# Minibinder mutations against a Nudix hydrolase domain-containing protein

The target is a Nudix hydrolase domain-containing protein from unclassified Spirochaetota.

Target sequence: MDERTYPKEPLIGVGAVVFKEESVLLIKRGKPPLAETWSLPGGGVKPSETLVDAVVREVREECGIDIEVVDLIKEFEYIENESDGRVKYHYIVFDFKALYKGGSLASSSDALDARWVHIHRLSDYELTAAVKEIICEAAHTLP

Starting binder: MKRFRFRDLLKKGKPKKVKKRMERIVERFRNVVSFESLFKILRKLFPGFPEEDIKKIMHSFYYKQ

This is the structural model for those sequences.
Amino acid sequence: MDERTYPKEPLIGVGAVVFKEESVLLIKRGKPPLAETWSLPGGGVKPSETLVDAVVREVREECGIDIEVVDLIKEFEYIENESDGRVKYHYIVFDFKALYKGGSLASSSDALDARWVHIHRLSDYELTAAVKEIICEAAHTLP
Amino acid sequence: MKRFRFRDLLKKGKPKKVKKRMERIVERFRNVVSFESLFKILRKLFPGFPEEDIKKIMHSFYYKQ
Repeated sequence: MDERTYPKEPLIGVGAVVFKEESVLLIKRGKPPLAETWSLPGGGVKPSETLVDAVVREVREECGIDIEVVDLIKEFEYIENESDGRVKYHYIVFDFKALYKGGSLASSSDALDARWVHIHRLSDYELTAAVKEIICEAAHTLP
Repeated sequence: MKRFRFRDLLKKGKPKKVKKRMERIVERFRNVVSFESLFKILRKLFPGFPEEDIKKIMHSFYYKQ
């Protein structure tokens, strides 16, 4: 059984709104929850790393780029239930604002695709309301 | 002593902003995870912030009368 399903308490996740000029980094998820949807890059936190270290590592693994984390934007719960009422996924997620610092975009690891998407083209993607809100908040806190 | 600088918050040298953000996180999640689990999360989110101060903040929300 996947250790991410049916957890006794919430698991910790991190994600990032990564800016390169007026574009935001999106990935197409390869694994549940929300497999094959477009969202923010991110993942889990290893025992030996800070949350900032985790998100930097995940973006490198999924997208092949380096980033600088500049702010914490939002924290929230993601809960997905089974039809029988069991909690299948339960995460506390911390989403950070980050800036592109180098490297060539290439999807790998758990990401099926990765793209720089101009902020005015986000409507071309079926993003959840939560992801859109986080991106909007991140754009409002520009340097 | 090395102060935790969440990369952009503590570049600005505002420990009270870190405390304020931590308080909001504790208030948000005190009924979601155990004290021990949230303590571990806060240590990873704000490395270098004094552990005793994290505990004080958490106690004020977990054991409020």

All structures and binding effects here are computed predictions, not laboratory measurements.

## Variant 1

Q: Is Phe6Leu/Arg21Tyr worth pursuing for binding, with the starting binder as the reference?

A: No, predicted binding is far worse, and no reliable pose emerges. In the reference, Phe6 in helix 1 rests against target Val52, Asp71, Leu72 and Phe96, while Arg21 in helix 2 forms a salt bridge with Asp71. Shrinking one and removing the other's charge could each contribute.

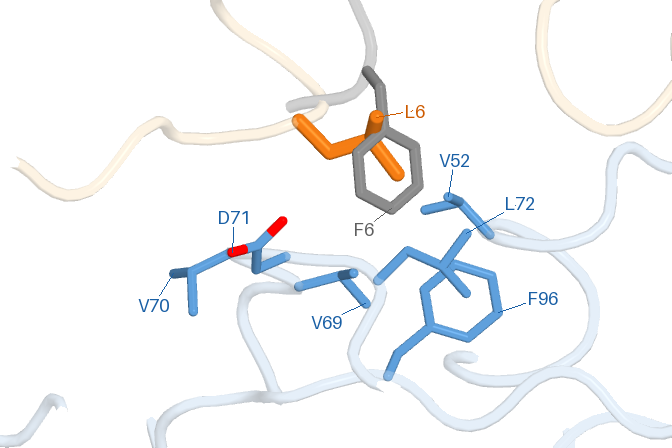
Phe6Leu near target Val52, Leu72 and Phe96, with the old side chain gray, the new one orange and target residues blue. Only one of the repeated predictions is pictured each time, with dashes for its possible hydrogen bonds; a bond that most other predictions lack is treated as absent in the text.

## Variant 2

Q: How does Val33Leu/Ser37Arg fare against the reference?

A: It fares worse in the prediction. Loop residue 33 still touches target Pro10. In helix 3, Arg37 replaces serine's hydrogen bond to target Glu9 with a salt bridge and also bonds to the Pro10 backbone. These favorable-looking contacts do not explain the decline.

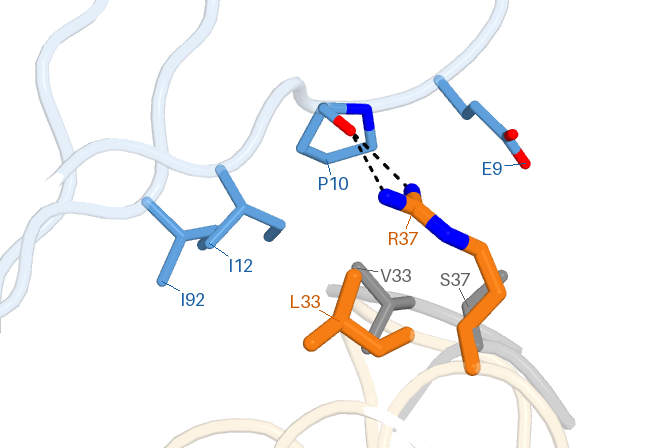
Val33Leu/Ser37Arg beside target Glu9, Pro10, Ile12 and Ile92.

## Variant 3

Q: Does Arg7Lys/Lys11His leave binding better or worse?

A: Neither; predicted binding is about equal, so the reference stays. Arg7 only grazes target Val52, and Lys7 makes no lasting contact. Position 11, also in helix 1, engages the target in neither form, so there is probably little to lose.

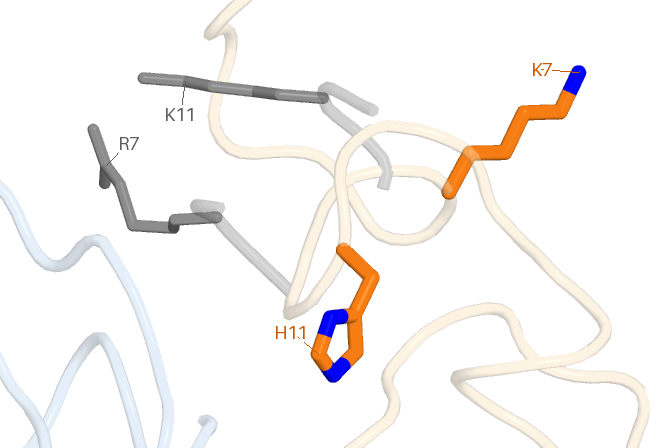
Arg7Lys/Lys11His, with the old binder laid onto the new pose and no target residue near enough to draw.

## Variant 4

Q: Does Arg28Met/Ser34Ala compromise binding?

A: Yes, severely in the prediction, which finds no dependable pose. Arg28 in helix 2 pairs with target Glu77, a salt bridge that neutral methionine cannot make. That is a plausible cause, although loop residue Ser34, which brushes target Glu9, loses its hydroxyl too.

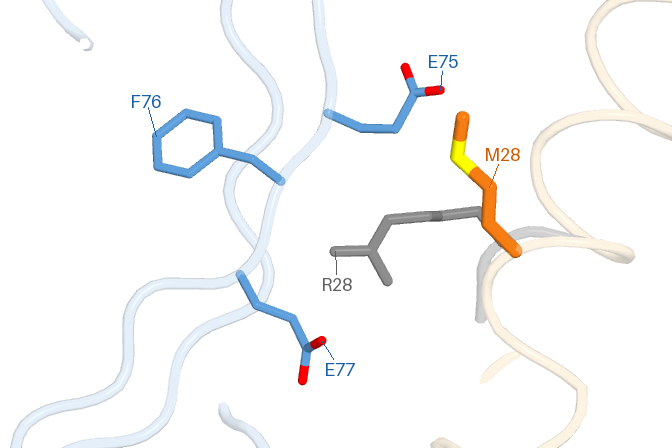
Arg28Met laid onto the reference pose, near target Glu75, Phe76 and Glu77.

## Variant 5

Q: How would you rate Ile41Gln/Lys44Met for binding?

A: Most likely very harmful, and the model cannot place the binder confidently. In helix 3, Ile41 covers target Ile12 and Phe94, a greasy patch ill suited to polar glutamine. Lys44 hydrogen-bonds to the backbone of target Lys46, Pro47 and Glu49, which methionine's side chain cannot do. Either loss could be enough.

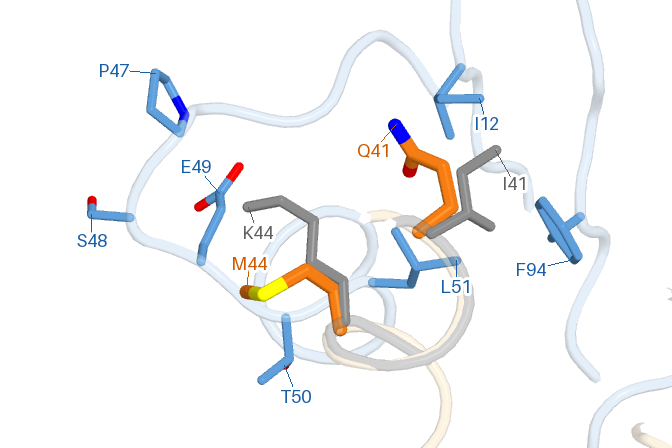
Ile41Gln/Lys44Met laid onto the reference pose, near target Ile12, Pro47, Glu49 and Phe94.

## Variant 6

Q: Is Arg21Trp/Leu45Phe worth pursuing for binding?

A: No, it is predicted to bind far worse, with no convincing pose. Leu45 in helix 3 nestles among target Leu51, Leu72, Phe94 and Phe96, where a rigid ring may not fit. Trp21 also adds bulk and cannot keep the salt bridge to target Asp71.

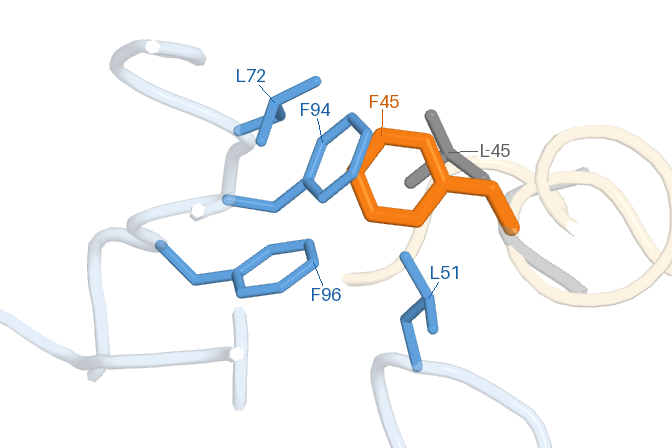
Leu45Phe laid onto the reference pose, among target Leu51, Leu72, Phe94 and Phe96.

## Variant 7

Q: How does Phe6His/Arg21Val fare against the reference?

A: About equally in the prediction, and the reference stays. His6 and Val21 give up the old packing and salt bridge, merely skimming target Val70 and Leu72, respectively. The pose shifts and binder Leu10 reaches target Phe96, which may compensate. Neither original residue therefore seems indispensable, despite variant 1.

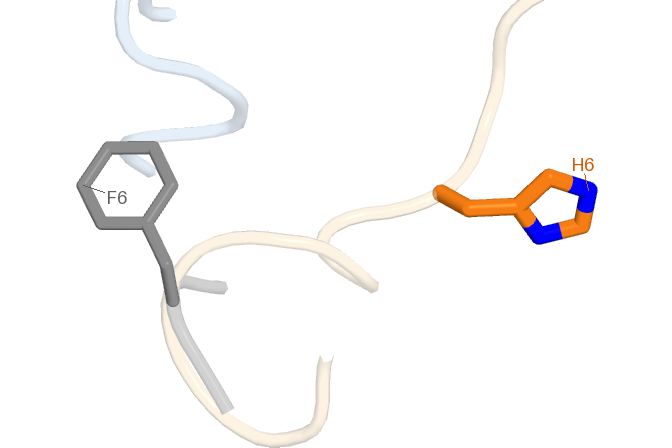
Phe6His, with the old binder laid onto the new pose and no target residue near enough to draw.

## Variant 8

Q: Does Phe4Ser/Arg28Lys leave binding better or worse?

A: Better, according to the prediction, and this becomes the reference. Lys28 trades arginine's salt bridge with target Glu77 for one with Glu75, plus a hydrogen bond to that residue's backbone. Binder Arg21 switches from target Asp71 to Glu75, and binder Ser34 gains a backbone hydrogen bond to target Glu9. Loop residue 4, previously without steady contact, just reaches target Val70. The shorter cation may suit Glu75, but neither mutation is tested alone.

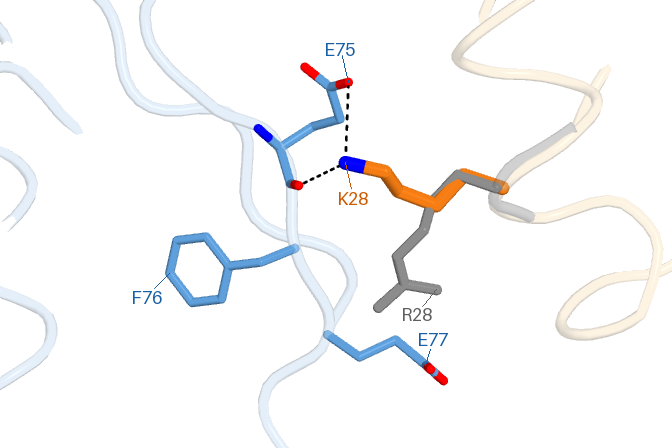
Arg28Lys beside target Glu75, Phe76 and Glu77.

## Variant 9

Q: Does Lys2His/Val33Phe compromise binding?

A: Yes, predicted binding weakens. Loop residue 2 has no steady contact either way. Phe33 keeps valine's contacts with target Pro10 and Ile92 and adds Ile12. However, binder Phe29 leaves target Phe76, and binder Arg21 returns to target Asp71, losing its bonds to Glu75 and Leu72. The larger ring may unsettle helix 2.

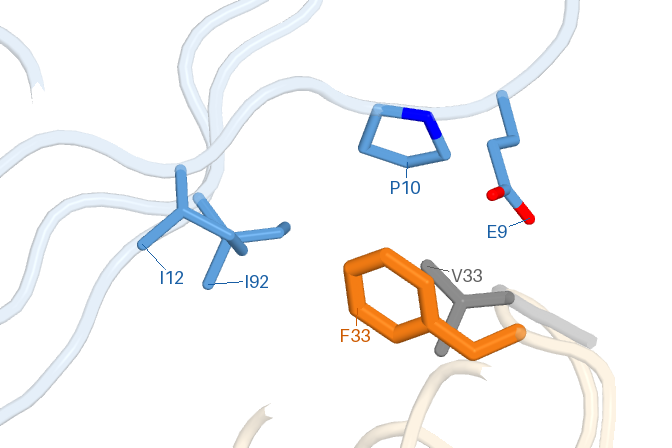
Val33Phe beside target Pro10, Ile12 and Ile92.

## Variant 10

Q: How would you rate Lys28Tyr/Val33Arg for binding?

A: Most likely very harmful, with no trustworthy pose predicted. Tyr28 cannot form lysine's salt bridge with target Glu75, and Arg33 brings a long, charged side chain to where valine meets nonpolar target Pro10 and Ile92. Both look like chemical mismatches.

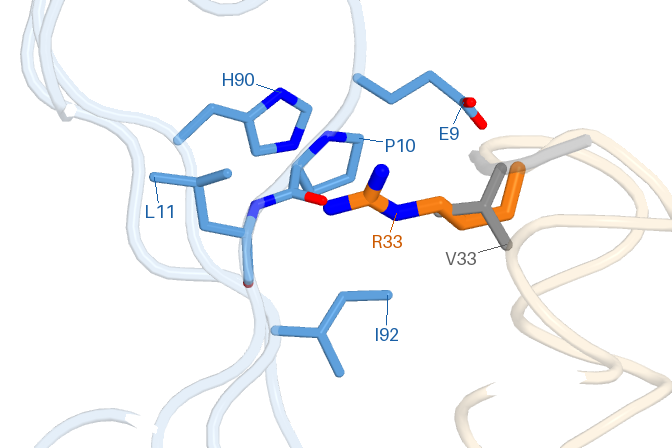
Val33Arg laid onto the reference pose, near target Glu9, Pro10 and Ile92.

## Variant 11

Q: Is Arg21Ala/Lys28Asp worth pursuing for binding?

A: No, modelled binding is far worse and the pose is uncertain. In the reference, both residues form salt bridges with target Glu75, and Arg21 also bonds to the Leu72 backbone. Alanine can do neither, while Asp28 probably repels the glutamate.

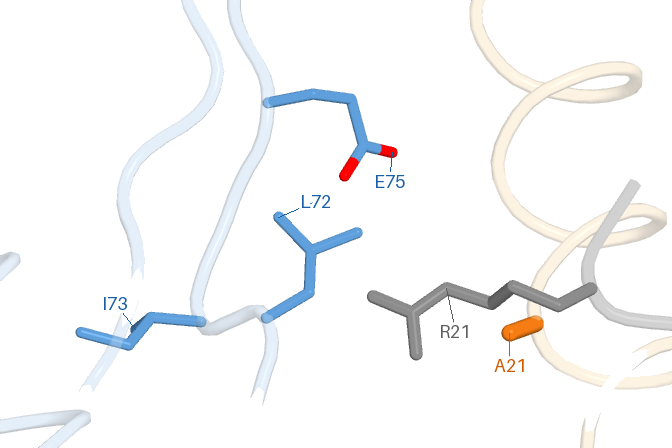
Arg21Ala beside target Leu72, Ile73 and Glu75.

## Variant 12

Q: How does Val33His/Lys44His fare against the reference?

A: Far worse in the prediction, which settles on no clear pose. His33 puts a polar ring where valine touches target Pro10 and Ile92. His44 probably lacks the reach and charge with which lysine engages the backbone of target Lys46, Pro47 and Glu49.

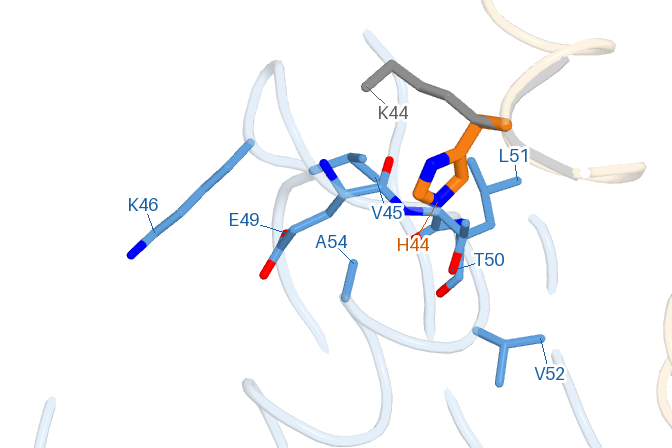
Lys44His laid onto the reference pose, near target Lys46, Glu49, Thr50 and Leu51.

## Variant 13

Q: Does Phe29Val/Ser34Val leave binding better or worse?

A: Much worse, by prediction, and no pose is well supported. Phe29 in helix 2 spreads across target Glu75, Phe76, Glu77 and Ile92, a surface valine is probably too small to cover. Val34 also lacks the hydroxyl that serine offers to target Glu9.

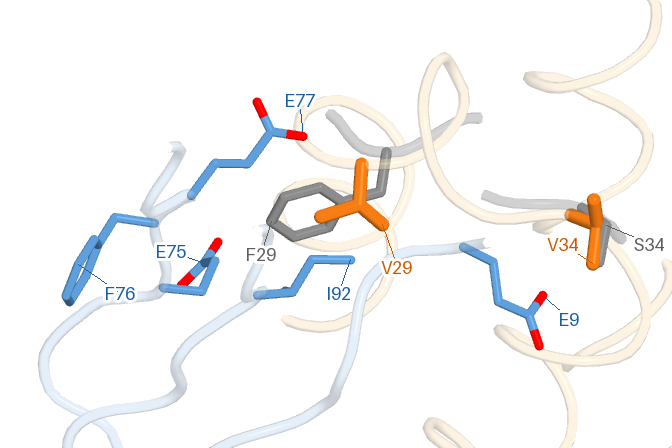
Phe29Val/Ser34Val near target Glu9, Glu75, Phe76 and Ile92.

## Variant 14

Q: Does Arg7Gln/Lys17Glu compromise binding?

A: No, predicted binding is about intact, and the reference is retained. Neither original residue holds the target. Gln7 only brushes target Thr50 and Val52, and Glu17 in helix 2 makes no steady contact. Elsewhere, changes seem to balance: binder Arg21 swaps target Glu75 for Asp71, binder Arg5 settles against target Val70, and binder Ser34 loses its backbone bond to target Glu9.

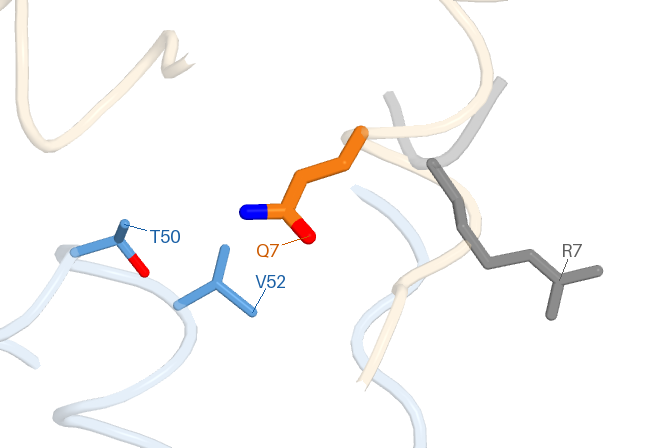
Arg7Gln near target Thr50 and Val52, with the old binder laid onto the new pose.

## Variant 15

Q: How would you rate Arg7His/Leu45Met for binding?

A: Most likely very harmful; the model offers no reliable pose. Position 7 tolerates lysine and glutamine, so suspicion falls on Met45, though it is not tested alone. Together with variant 6, this suggests that target Leu51, Leu72, Phe94 and Phe96 favor leucine's branched shape over hydrophobicity alone.

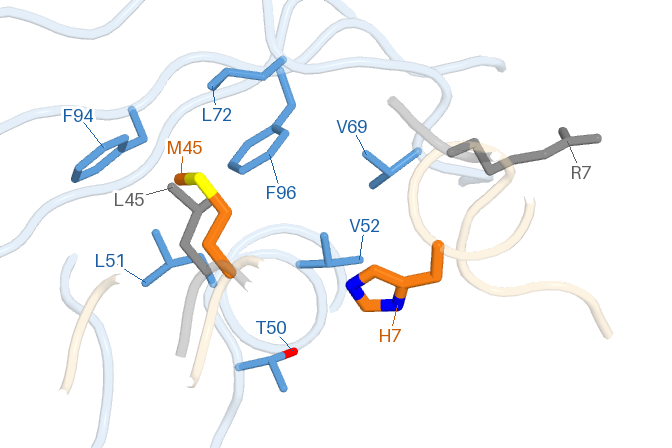
Arg7His/Leu45Met near target Val52, Leu51, Leu72, Phe94 and Phe96.

## Variant 16

Q: Is Arg5Ile/Val32Arg worth pursuing for binding?

A: Yes, it is predicted to bind better and becomes the reference. In helix 1, Arg5 only grazes target Val70, whereas Ile5 lies against Val69, Val70, Asp71, Leu72 and Phe96, a largely nonpolar patch. Loop residue 32 keeps its packing on target Glu77 and, as arginine, adds a salt bridge. Binder Lys2 and Arg3 also gain hydrogen bonds to target Ser48 and Thr50, respectively, though some contacts lapse, including that of binder Phe6 with target Asp71. Both mutations suit their surroundings, and either could drive the gain.

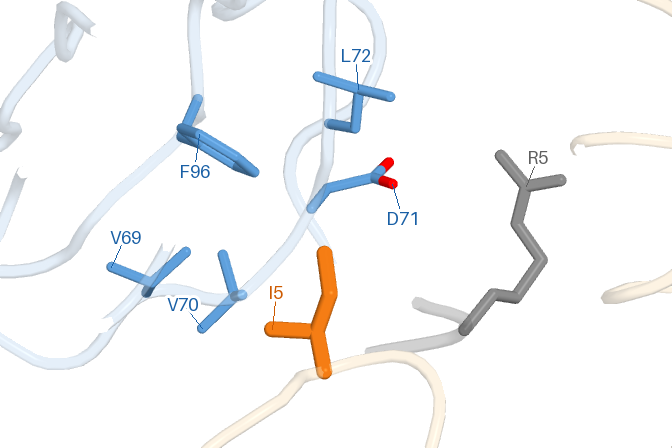
Arg5Ile near target Val69, Val70, Leu72 and Phe96, with the old binder laid onto the new pose.

## Variant 17

Q: How does Leu9Lys/Val33Phe fare against the reference?

A: It is predicted to fare far worse. Lys9 in helix 1, unlike leucine, reaches the target, bonding to Asp71 and the Val70 backbone. Phe33 adds contacts with target Glu9 and Ile12. But the pose shifts: binder Ser4 and Ile5 bond to target Val69, while binder Lys2 and Arg3 release target Ser48 and Thr50. The new contacts may come at the cost of a better overall fit.

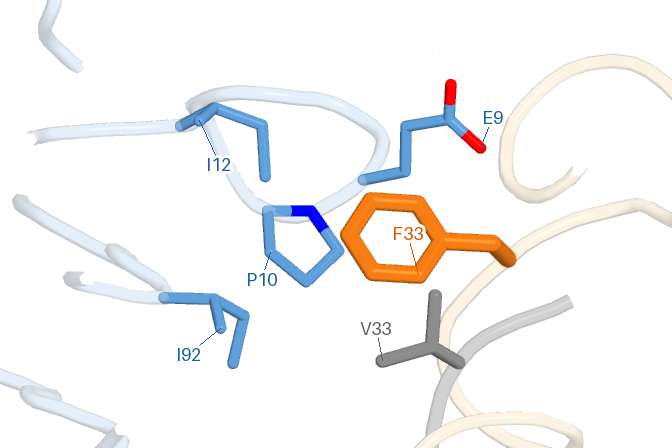
Val33Phe beside target Glu9, Pro10, Ile12 and Ile92.

## Variant 18

Q: Does Met22Leu/Pro47Ser leave binding better or worse?

A: Far worse, the model predicts. Binder loop residue Pro47 rests on target Thr50, which serine hardly reaches. Position 22 in helix 2 has no steady target contact either way. Binder Ile5 also loses target Val70, and binder Leu45 loses target Leu72. These losses seem small for such a drop, so altered loop stiffness or internal packing may contribute.

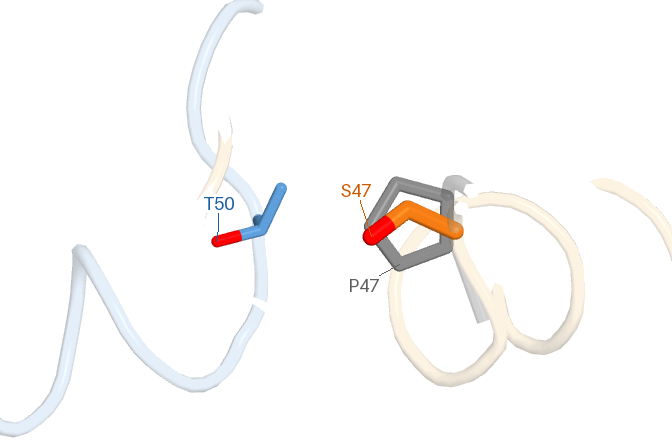
Binder Pro47Ser beside target Thr50.

## Variant 19

Q: Does Arg21Val/Arg24Asp compromise binding?

A: Yes, predicted binding falls sharply. Val21 loses arginine's hydrogen bond to the target Leu72 backbone and most of its packing there. Asp24, also in helix 2, forfeits a salt bridge with target Glu75. Binder Lys2 and Arg3 again let go of target Ser48 and Thr50. Since Val21 is tolerated in variant 7, charge reversal at 24 is the likelier cause, although the backgrounds differ.

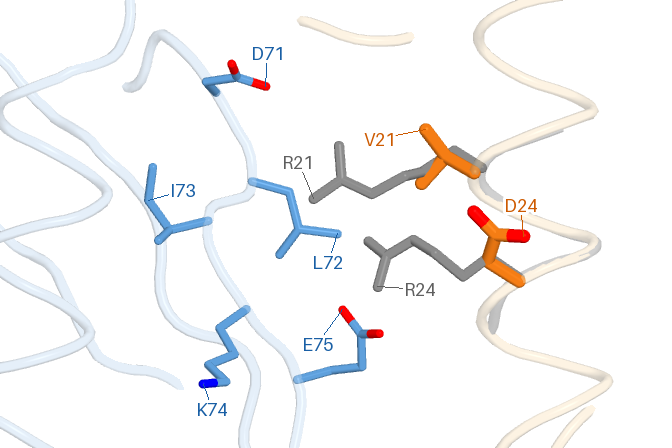
Arg21Val/Arg24Asp beside target Asp71, Leu72 and Glu75.

## What this target wants from a binder

The best design is variant 16, carrying Phe4Ser/Arg5Ile/Arg28Lys/Val32Arg. It has a confidently modelled interface and is predicted to bind far better than the starting binder.

Final sequence: MKRSIFRDLLKKGKPKKVKKRMERIVEKFRNRVSFESLFKILRKLFPGFPEEDIKKIMHSFYYKQ

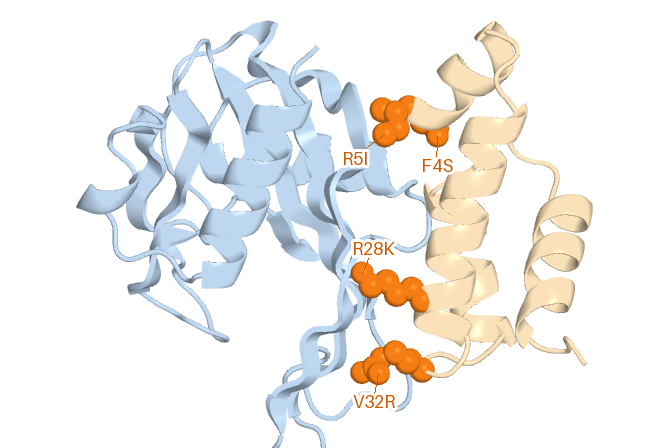
The final complex, with the target pale blue, the binder pale orange and side chains that differ from the start as orange spheres.

The predictions favor well-fitted hydrophobic side chains on the target's nonpolar face. Binder Ile5 and Leu45 meet target Leu72 and Phe96, binder Ile41 covers target Ile12 and Phe94, and binder Phe29 spans target Phe76 and Ile92. At binder position 33, compact valine is favored against target Pro10.

They also favor positive charge facing the target's acidic strand, with binder Arg24 and Lys28 at Glu75 and binder Arg32 at Glu77. Binder Lys44 appears suited to the backbone of the target's Lys46–Glu49 loop, while binder Lys2, Arg3 and Pro47 gather around target Thr50. Positions 7, 11 and 17 look more forgiving, and Phe6 and Arg21 can be replaced in at least one combination.

Because mutations come in pairs, individual preferences remain inferences. The predictions argue against removing the positive charge at binder position 24 or 28, enlarging Val33, shrinking Phe29, making Ile41 polar, or replacing Lys44 or Leu45. Extra contacts alone do not ensure better predicted binding, especially when they displace existing ones.